Reshaping a nanobody against a YlxR domain-containing protein

The target is a YlxR domain-containing protein from Actinomycetes: MVQRRGSDLTHIGPVRTCIGCRARTLPSELLRVVVVDGAVVPDTRRRLPGRGAWLHPDPDCLRNAEKRRAFPRAFRVQGPLDVERVRGHLEQCGQEVMGSPRDQQEARKQVDPS

The binder starts as this nanobody: QVQLVESGGGLVQAGGSLRLSCAASGFTSGSNPMAWFRRAPGKEREFVAAILYGGRTTFYTDSVKGRFTISRDHAKNTVSLQMNSLRPEDTAVYYCAAAAYNYGTGRRYTYWGQGTRVTVSA

Backbone model:
Amino acid sequence: MVQRRGSDLTHIGPVRTCIGCRARTLPSELLRVVVVDGAVVPDTRRRLPGRGAWLHPDPDCLRNAEKRRAFPRAFRVQGPLDVERVRGHLEQCGQEVMGSPRDQQEARKQVDPS
Amino acid sequence: QVQLVESGGGLVQAGGSLRLSCAASGFTSGSNPMAWFRRAPGKEREFVAAILYGGRTTFYTDSVKGRFTISRDHAKNTVSLQMNSLRPEDTAVYYCAAAAYNYGTGRRYTYWGQGTRVTVSA
């Protein structure tokens, strides 16, 4: 049994929980979001003030957060919050998974990993 | 540290099926989008399919829609590509790729496997 590997779970820097799926992961893999004037907005530069939440850039995680009303609870606000700016941003990110022109070129750096 | 290892390539007749697998190791969090790309002889590498973390949001290039299915298994840390109704033009080296997601700088595929060859004979 190899269950004594707890030290391998040490990450460089703090971990964050995705508000949608509740998985813990590195902040570099999550979108920070904040509330501005009744709307949940992307904070891609991580500079907006206020209480933040973290979300995988995955439509399933946004949908789960909406179904559970997780944003109003996390931000301690009454009533529904407008998430359309986050939804639009995730749609744009989805197009990027098809790769850039550079990804679709033969990569010169795929030589031996030595 | 990060390794992607493809398997499942081979020779198959047109109309046949093949299943590729990609084993991923060395990721610290496992939240990366995963994709398949391919390079046919004399052509540039092209996007084939991608799958997001949740496993339900997928993308396909037009020429494979309805024939190929990408899936992932978080427990095994693998990504698979089921290829049905294969055609000679699907002949290529297929590469597994993972994006190091940094939301502030966009999405880039920075981890690549060595590739597995698929040959579809007429």

Every structure here, and every gain or loss in binding, comes from computation and has not been checked by experiment.

1. We begin with L52G/R56I, in the binder's CDR2 loop, where Leu52 rests on the target's Asp58 and Arg56 on its Asp60. This mutant is predicted to bind far more weakly than the parent sequence, our best design at any given point. It yields no reliable model of the complex, but both swaps shorten a contacting side chain, which may leave the loop poorly supported.

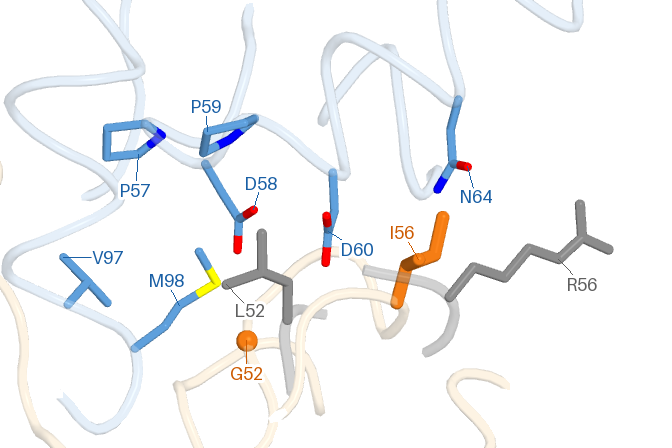
L52G/R56I near target Asp58, Pro59 and Asp60, with old side chains in gray, new ones in orange and target residues in blue. Each close-up shows one of several predicted models, with close polar atoms joined by dashes; only those that persist from model to model count as bonds in the text.

2. Now consider A50I/Y101W. The binder's Ala50 touches target Val97, while Tyr101, in CDR3, lies against target Glu29 and Pro57. The pair is expected to reduce affinity. With the binder's placement uncertain, we can only suspect that one or both of the larger side chains lack room.

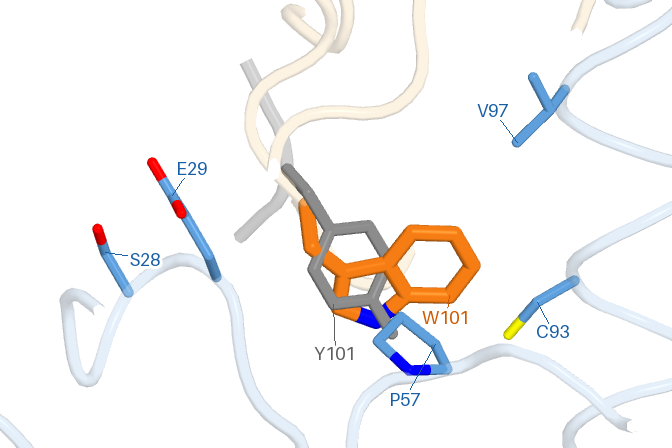
Y101W with target Ser28, Glu29 and Pro57.

3. S31F/L52G replaces Ser31 of CDR1, which hydrogen-bonds to target Thr25, Glu29 and His56, along with the leucine that meets target Asp58. The mutant scores far below the parent sequence, and its contacts cannot be modelled with confidence. A phenyl ring cannot make serine's hydrogen bonds, and glycine cannot fill leucine's space, so either swap could be responsible.

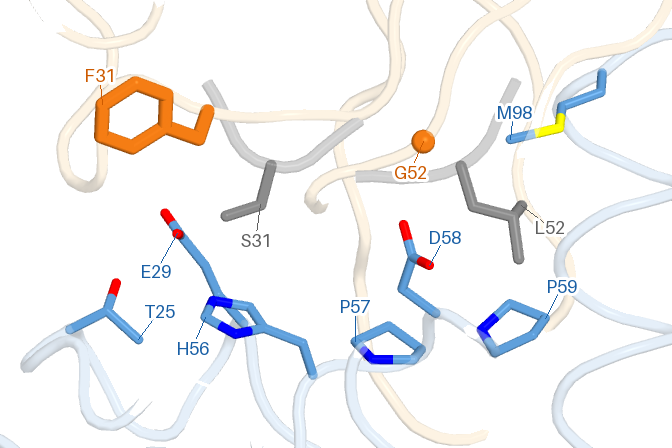
S31F/L52G with target Thr25, Glu29, His56 and Asp58.

4. We turn to CDR3 with A99F/Y103N. The binder's Ala99 has no lasting contact, and its Tyr103 sits against target Leu31 and Thr44. These swaps are expected to enhance affinity greatly, and the mutant becomes the parent sequence. Phe99 reaches target Glu96 and Val97. Asn103 hydrogen-bonds to target Arg46 and, backbone to backbone, to target Ser28. The binder's Gly104 gains hydrogen bonds to target Leu30 and His89, while its Arg107 leaves target Val97. New aromatic packing and a better-seated loop may both contribute.

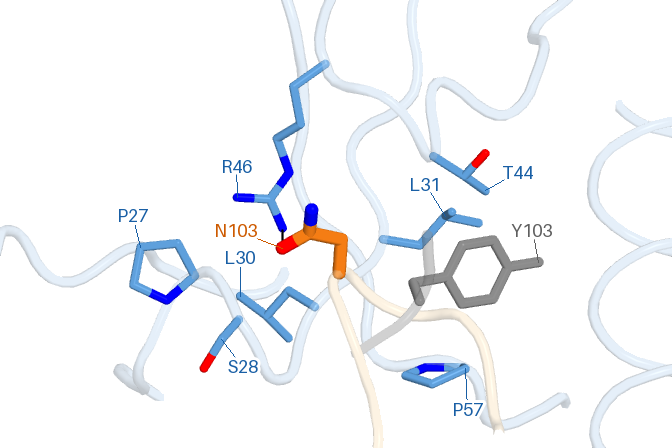
Y103N with target Ser28, Leu31, Thr44 and Arg46.

5. In F27N/G54L, Phe27 of CDR1 has no regular partner, and Gly54 of CDR2 makes a backbone hydrogen bond to target Asp58. The mutant is predicted to bind more tightly, so both swaps go forward. Leu54 keeps that bond and adds packing against target Asp60 and Cys61, whereas Asn27 only grazes target Ser7. The binder shifts, its Thr57 bonding to target Asp60 and its Asn103 releasing target Ser28 and Arg46. The added leucine surface is a plausible benefit, though we cannot separate the two swaps.

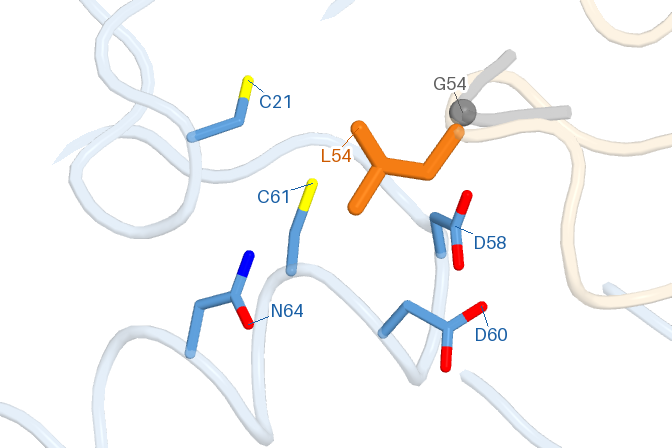
G54L with target Asp58, Asp60 and Cys61.

6. N27F/Y53R restores phenylalanine where Asn27 brushes target Ser7. It also replaces Tyr53 of CDR2, which covers target Cys21 and His56 and bonds through its backbone to target Asp58. The combination is predicted to be very harmful. Phe27 finds no partner, and Arg53 keeps the target's His56 and Asp58 but loses its Cys21. The binder's Ser31 also loses contacts as the complex rearranges. These modest changes do not explain so large a drop.

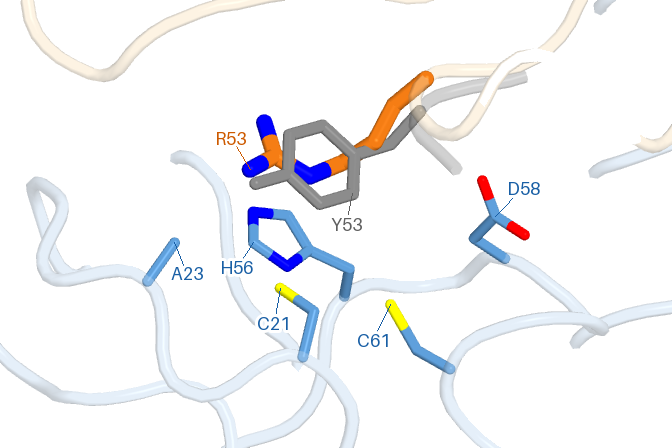
Y53R with target Cys21, His56 and Asp58.

7. Two histidines arrive with T57H/R107H. In CDR2, Thr57 hydrogen-bonds to target Asp60; in CDR3, Arg107 touches target Cys93 and forms a salt bridge with target Glu96. This mutant scores below the parent sequence. His57 retains the hydrogen bond and adds target Pro59, but His107 holds on to nothing. Histidine is shorter than arginine and mostly neutral, so the lost charge pair is one likely cost.

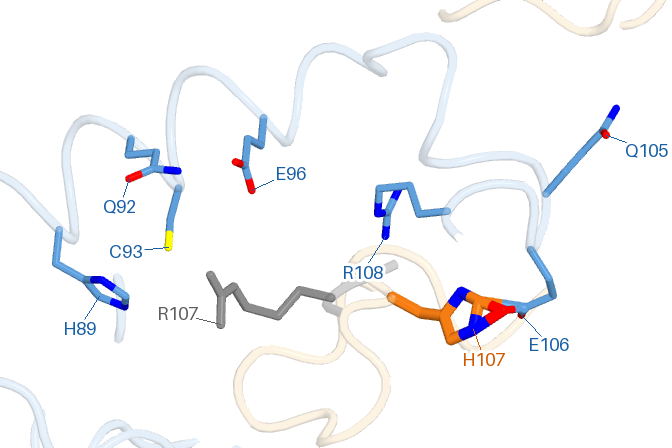
R107H with target His89, Cys93 and Glu96.

8. R56G/F99V trims the binder's Arg56, which leans on target Asp60, and its Phe99, which lies over target Glu96 and Val97. Weaker binding is predicted. Gly56 hardly reaches its old partner, Val99 loses steady contact, and the binder's Thr57 gives up its bond to target Asp60. Valine is hydrophobic, but apparently too short to span the gap that phenylalanine crosses.

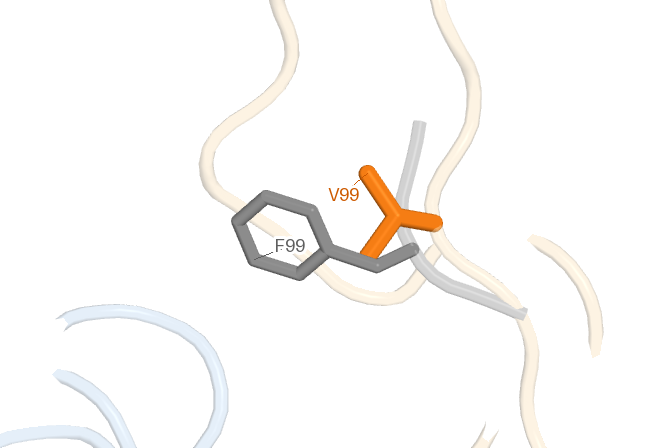
F99V, with the old binder laid onto the new pose and no target residue close enough to draw.

9. Next comes R56Y/N103Y. The binder's Arg56 rests on target Asp60, and its Asn103 now hydrogen-bonds to the backbone of target Leu30. The swaps are expected to reduce affinity. Yet Tyr56 adds a backbone bond to target Asp60, and Tyr103 contacts target Leu30, Leu31, Thr44 and Pro57 while bonding to target Ser28 and His89. Notice, though, that the binder's Tyr101 loses target Leu30, Leu31 and His89. The new ring may simply displace its neighbour.

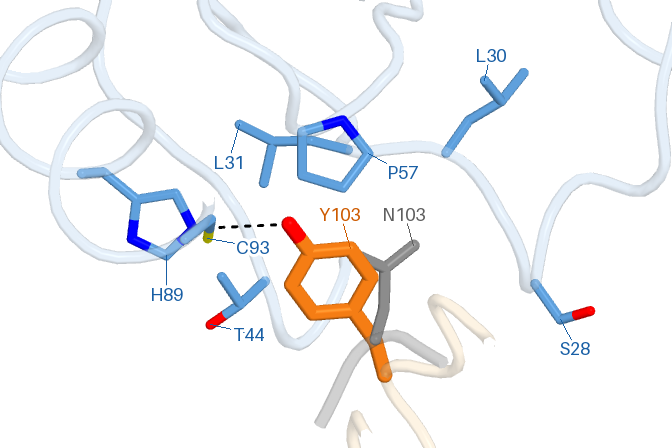
N103Y with target Leu30, Leu31, Thr44 and His89.

10. Y53W/Y109Q changes two binder tyrosines: Tyr53, on target Cys21 and His56, and Tyr109 of CDR3, which presses on target Val97 and hydrogen-bonds to its backbone. The mutant scores far below the parent sequence. Trp53 keeps the old contacts and extends to target Arg5, while Gln109 trades target Val97 for Val111. The binder's Leu52 also leaves target Val97, suggesting that a looser hold on this valine outweighs anything tryptophan adds.

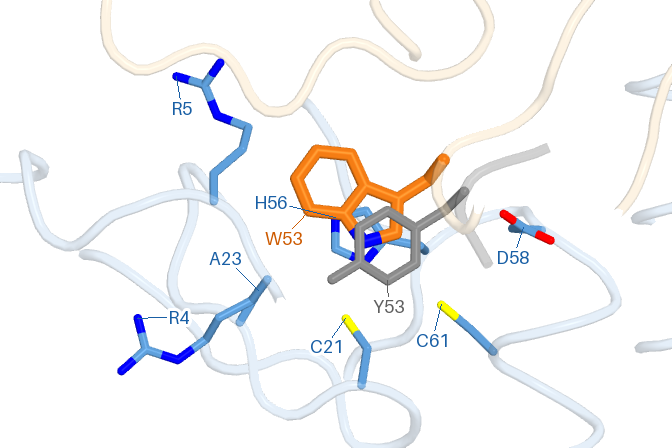
Y53W with target Arg5, Cys21, His56 and Asp58.

11. With N103D/R107P we alter the CDR3 asparagine bonded to target Leu30 and the arginine that meets target Cys93 and Glu96. A large loss of affinity is expected. Asp103 has no stable contact, and Pro107 only skims target Glu96. Aspartate cannot donate asparagine's side-chain hydrogen bond, while proline removes the salt bridge and constrains the backbone, so both may hurt.

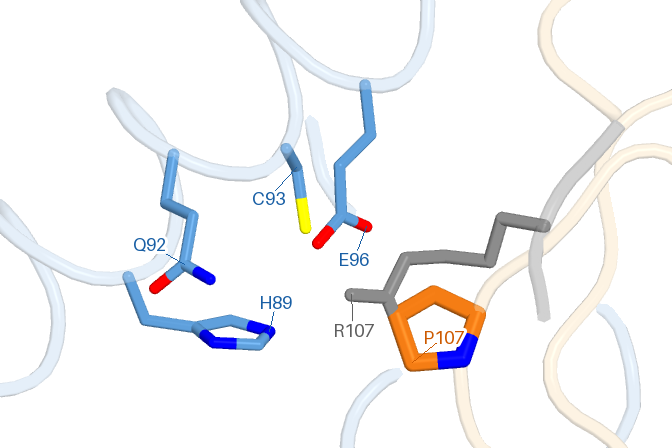
R107P with target Gln92, Cys93 and Glu96.

12. Y53R/N103Y takes away the binder's ring on target Cys21 and His56 and its amide bonded to target Leu30. This pairing is predicted to be harmful. Arg53 hydrogen-bonds to target His56 but misses Cys21, and Tyr103 again spreads over target Leu30, Leu31, Thr44 and Pro57. Meanwhile the binder's Ser31 and Leu54 lose hydrogen bonds, so the shift that accommodates these swaps may cost more than it gains.

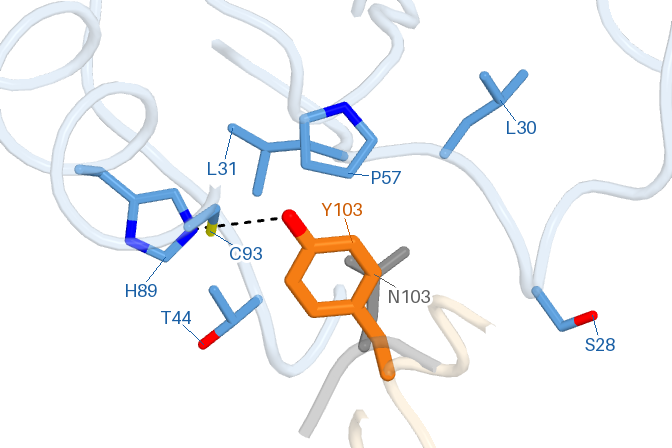
N103Y with target Ser28, Leu30, Leu31 and Pro57.

13. Both positions in F99V/Y109S face target Val97: the binder's Phe99 touches it and the adjacent Glu96, and Tyr109 touches it and bonds to its backbone. The mutant is predicted to bind much more weakly. No dependable structure emerges, but removing both rings plausibly strips away much of CDR3's packing on this segment.

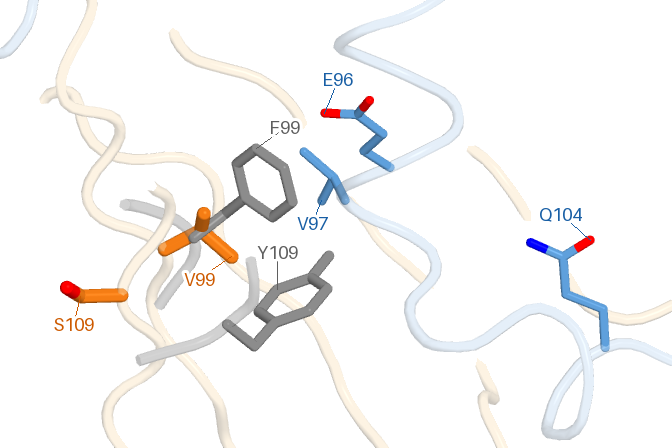
F99V/Y109S with target Glu96, Val97 and Gln104.

14. F99R/G104Y puts a positive charge where the binder's Phe99 meets target Glu96 and Val97, and a ring at its Gly104, which currently has no steady partner. The result scores below the parent sequence. Arg99 bonds to the backbone of target Glu96, without a salt bridge or the former packing, and Tyr104 stays unengaged. A polar bond seems a poor substitute for the aromatic surface, although losing glycine's flexibility could matter too.

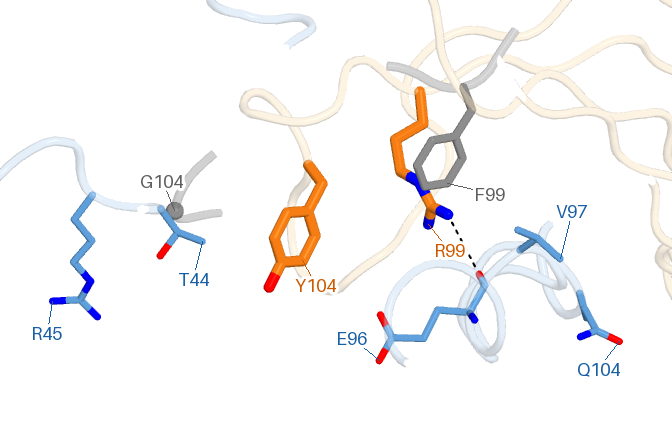
F99R/G104Y with target Thr44, Glu96 and Val97.

15. Now take L52H/F99T. The binder's Leu52 contacts target Asp58 and Val97, and its Phe99 contacts target Glu96 and Val97. Together the swaps are expected to reduce affinity sharply. The model is too uncertain to read, but both bring more polar side chains next to the same target valine, which probably prefers nonpolar company.

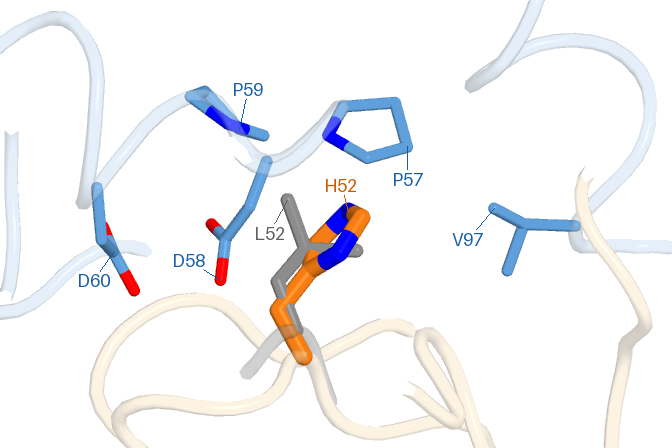
L52H with target Asp58, Pro59 and Val97.

16. L52G/R56G removes the CDR2 side chains that meet target Asp58, Val97 and Asp60. It is predicted to be strongly harmful. The glycines scarcely reach the target's aspartates, and the damage spreads: binder Phe47 loses target Met98, and binder Phe59 loses target Val97. Every mutant lacking Leu52 has fared very badly, which suggests an anchoring role, though it is never swapped alone.

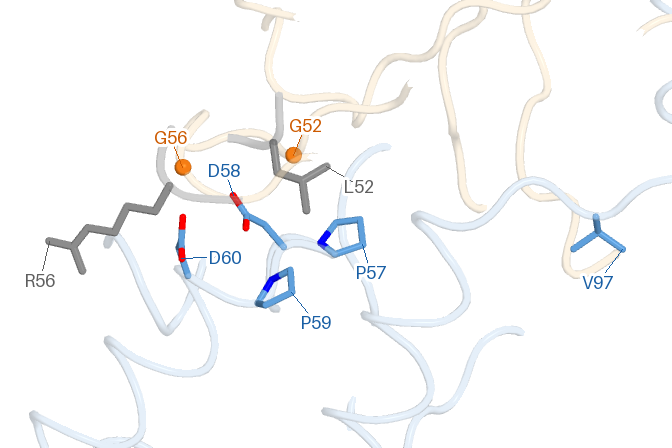
L52G/R56G with target Asp58, Asp60 and Val97.

17. Y53R/R56Y exchanges two CDR2 residues, the tyrosine on target Cys21 and His56 and the arginine on target Asp60. This mutant scores above the parent sequence and takes its place. Arg53 keeps the old tyrosine's contacts. Tyr56 lies along target Asp60 and Arg63 and hydrogen-bonds to target Asn64. The backbones of binder Leu54, Gly55 and Tyr56 now all bond to target Asp60, which may more than repay the bonds lost from binder Ser31 and Leu54 to target His56 and Asp58. Each swap has lost ground with other partners, so context appears to matter.

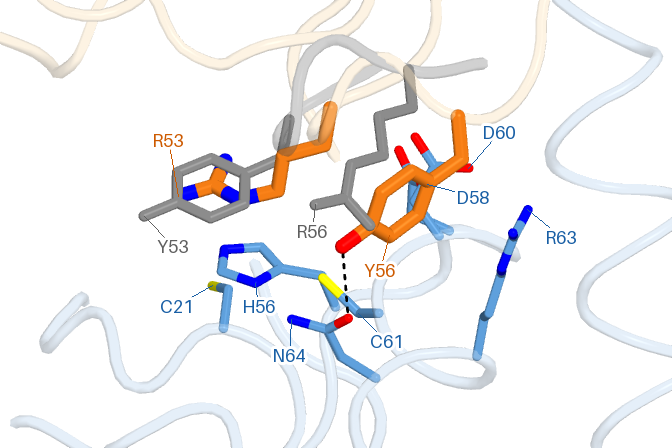
Y53R/R56Y with target Cys21, His56, Asp60, Arg63 and Asn64.

18. N103M/G104D brings us back to CDR3, where Asn103 now shares a backbone bond with target Ser28 and Gly104 lightly brushes target Thr44, Pro57 and His89. The pair is predicted to be harmless but no help, so the parent sequence stays. Met103 keeps the bond and packs against target Ser28, Leu30, Leu31 and Pro57, and Asp104 forms a salt bridge with target Arg46. Losses may cancel these gains, since binder Tyr101 leaves target Glu29 and His56, and binder Arg53 leaves target Cys21.

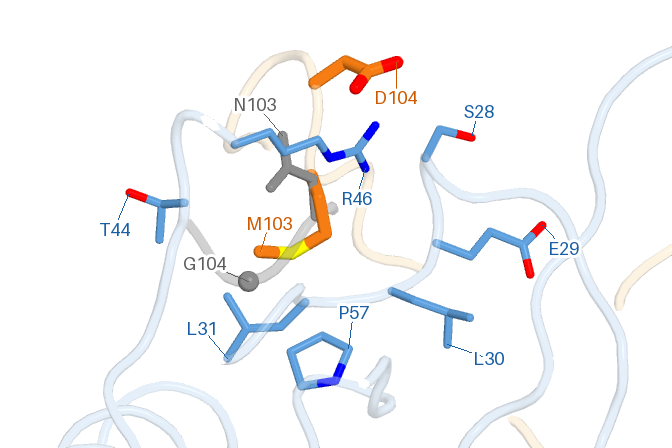
N103M/G104D with target Ser28, Leu30, Leu31 and Arg46.

19. R53L/N103M replaces the binder's arginine on target Cys21 and His56 and its asparagine at target Ser28. The mutant is predicted to bind more weakly. Leu53 touches target His56, Asp58 and Cys61 but not Cys21, while Met103 settles as before. Since methionine is tolerated in the previous pairing, suspicion falls on the leucine, though without proof.

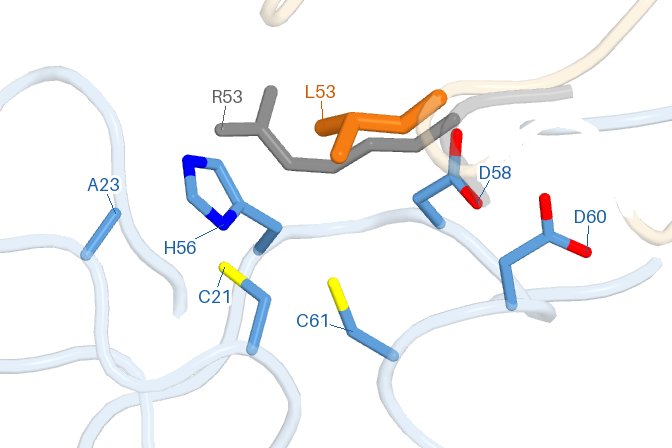
R53L with target Cys21, His56, Asp58 and Cys61.

The best design overall is mutant 17, which carries F27N/Y53R/G54L/R56Y/A99F/Y103N, has a confidently modelled interface and is predicted to bind far more tightly than the start: QVQLVESGGGLVQAGGSLRLSCAASGNTSGSNPMAWFRRAPGKEREFVAAILRLGYTTFYTDSVKGRFTISRDHAKNTVSLQMNSLRPEDTAVYYCAAFAYNNGTGRRYTYWGQGTRVTVSA

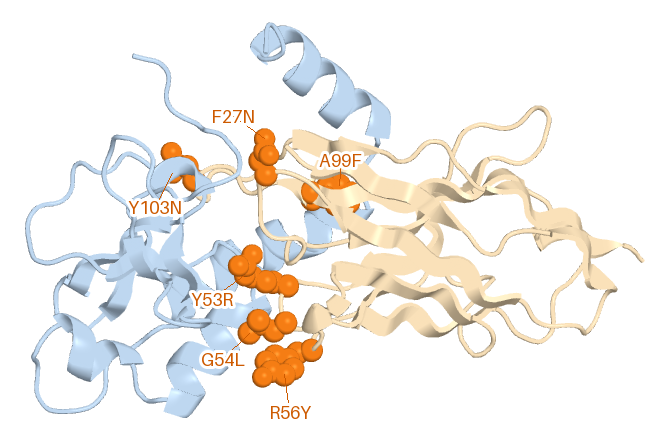
The whole final complex, with the target in pale blue, the binder in pale orange and side chains that differ from the start as orange spheres.

So what does this target want? First, the predictions favor nonpolar cover for its Val97 and Met98, supplied by the binder's Pro33, Phe47, Ala50, Leu52, Phe59 and Phe99. Leucine at 52 and an aromatic ring at 99 look especially worth keeping.

Second, they favor a CDR2 loop whose backbone hydrogen-bonds to target Asp58 and Asp60, helped by the binder's Thr57. Here binder Arg53 and Leu54 pack against target Cys21, and binder Tyr56 reaches target Arg63 and Asn64. Arg53 and Tyr56 come out ahead only together.

Third, they favor leaving the binder's Tyr101 seated on target Glu29, His56 and Pro57, with a modest residue such as asparagine at 103 bonding through its backbone to target Ser28.

Because the swaps come in pairs, each of these assignments is an inference. With that caution, the predictions argue against glycine or histidine at binder position 52, short or charged side chains at 99, tyrosine at 103, and giving up Arg107 or Tyr109. They also give little reward for extra contacts that come at a neighbour's expense.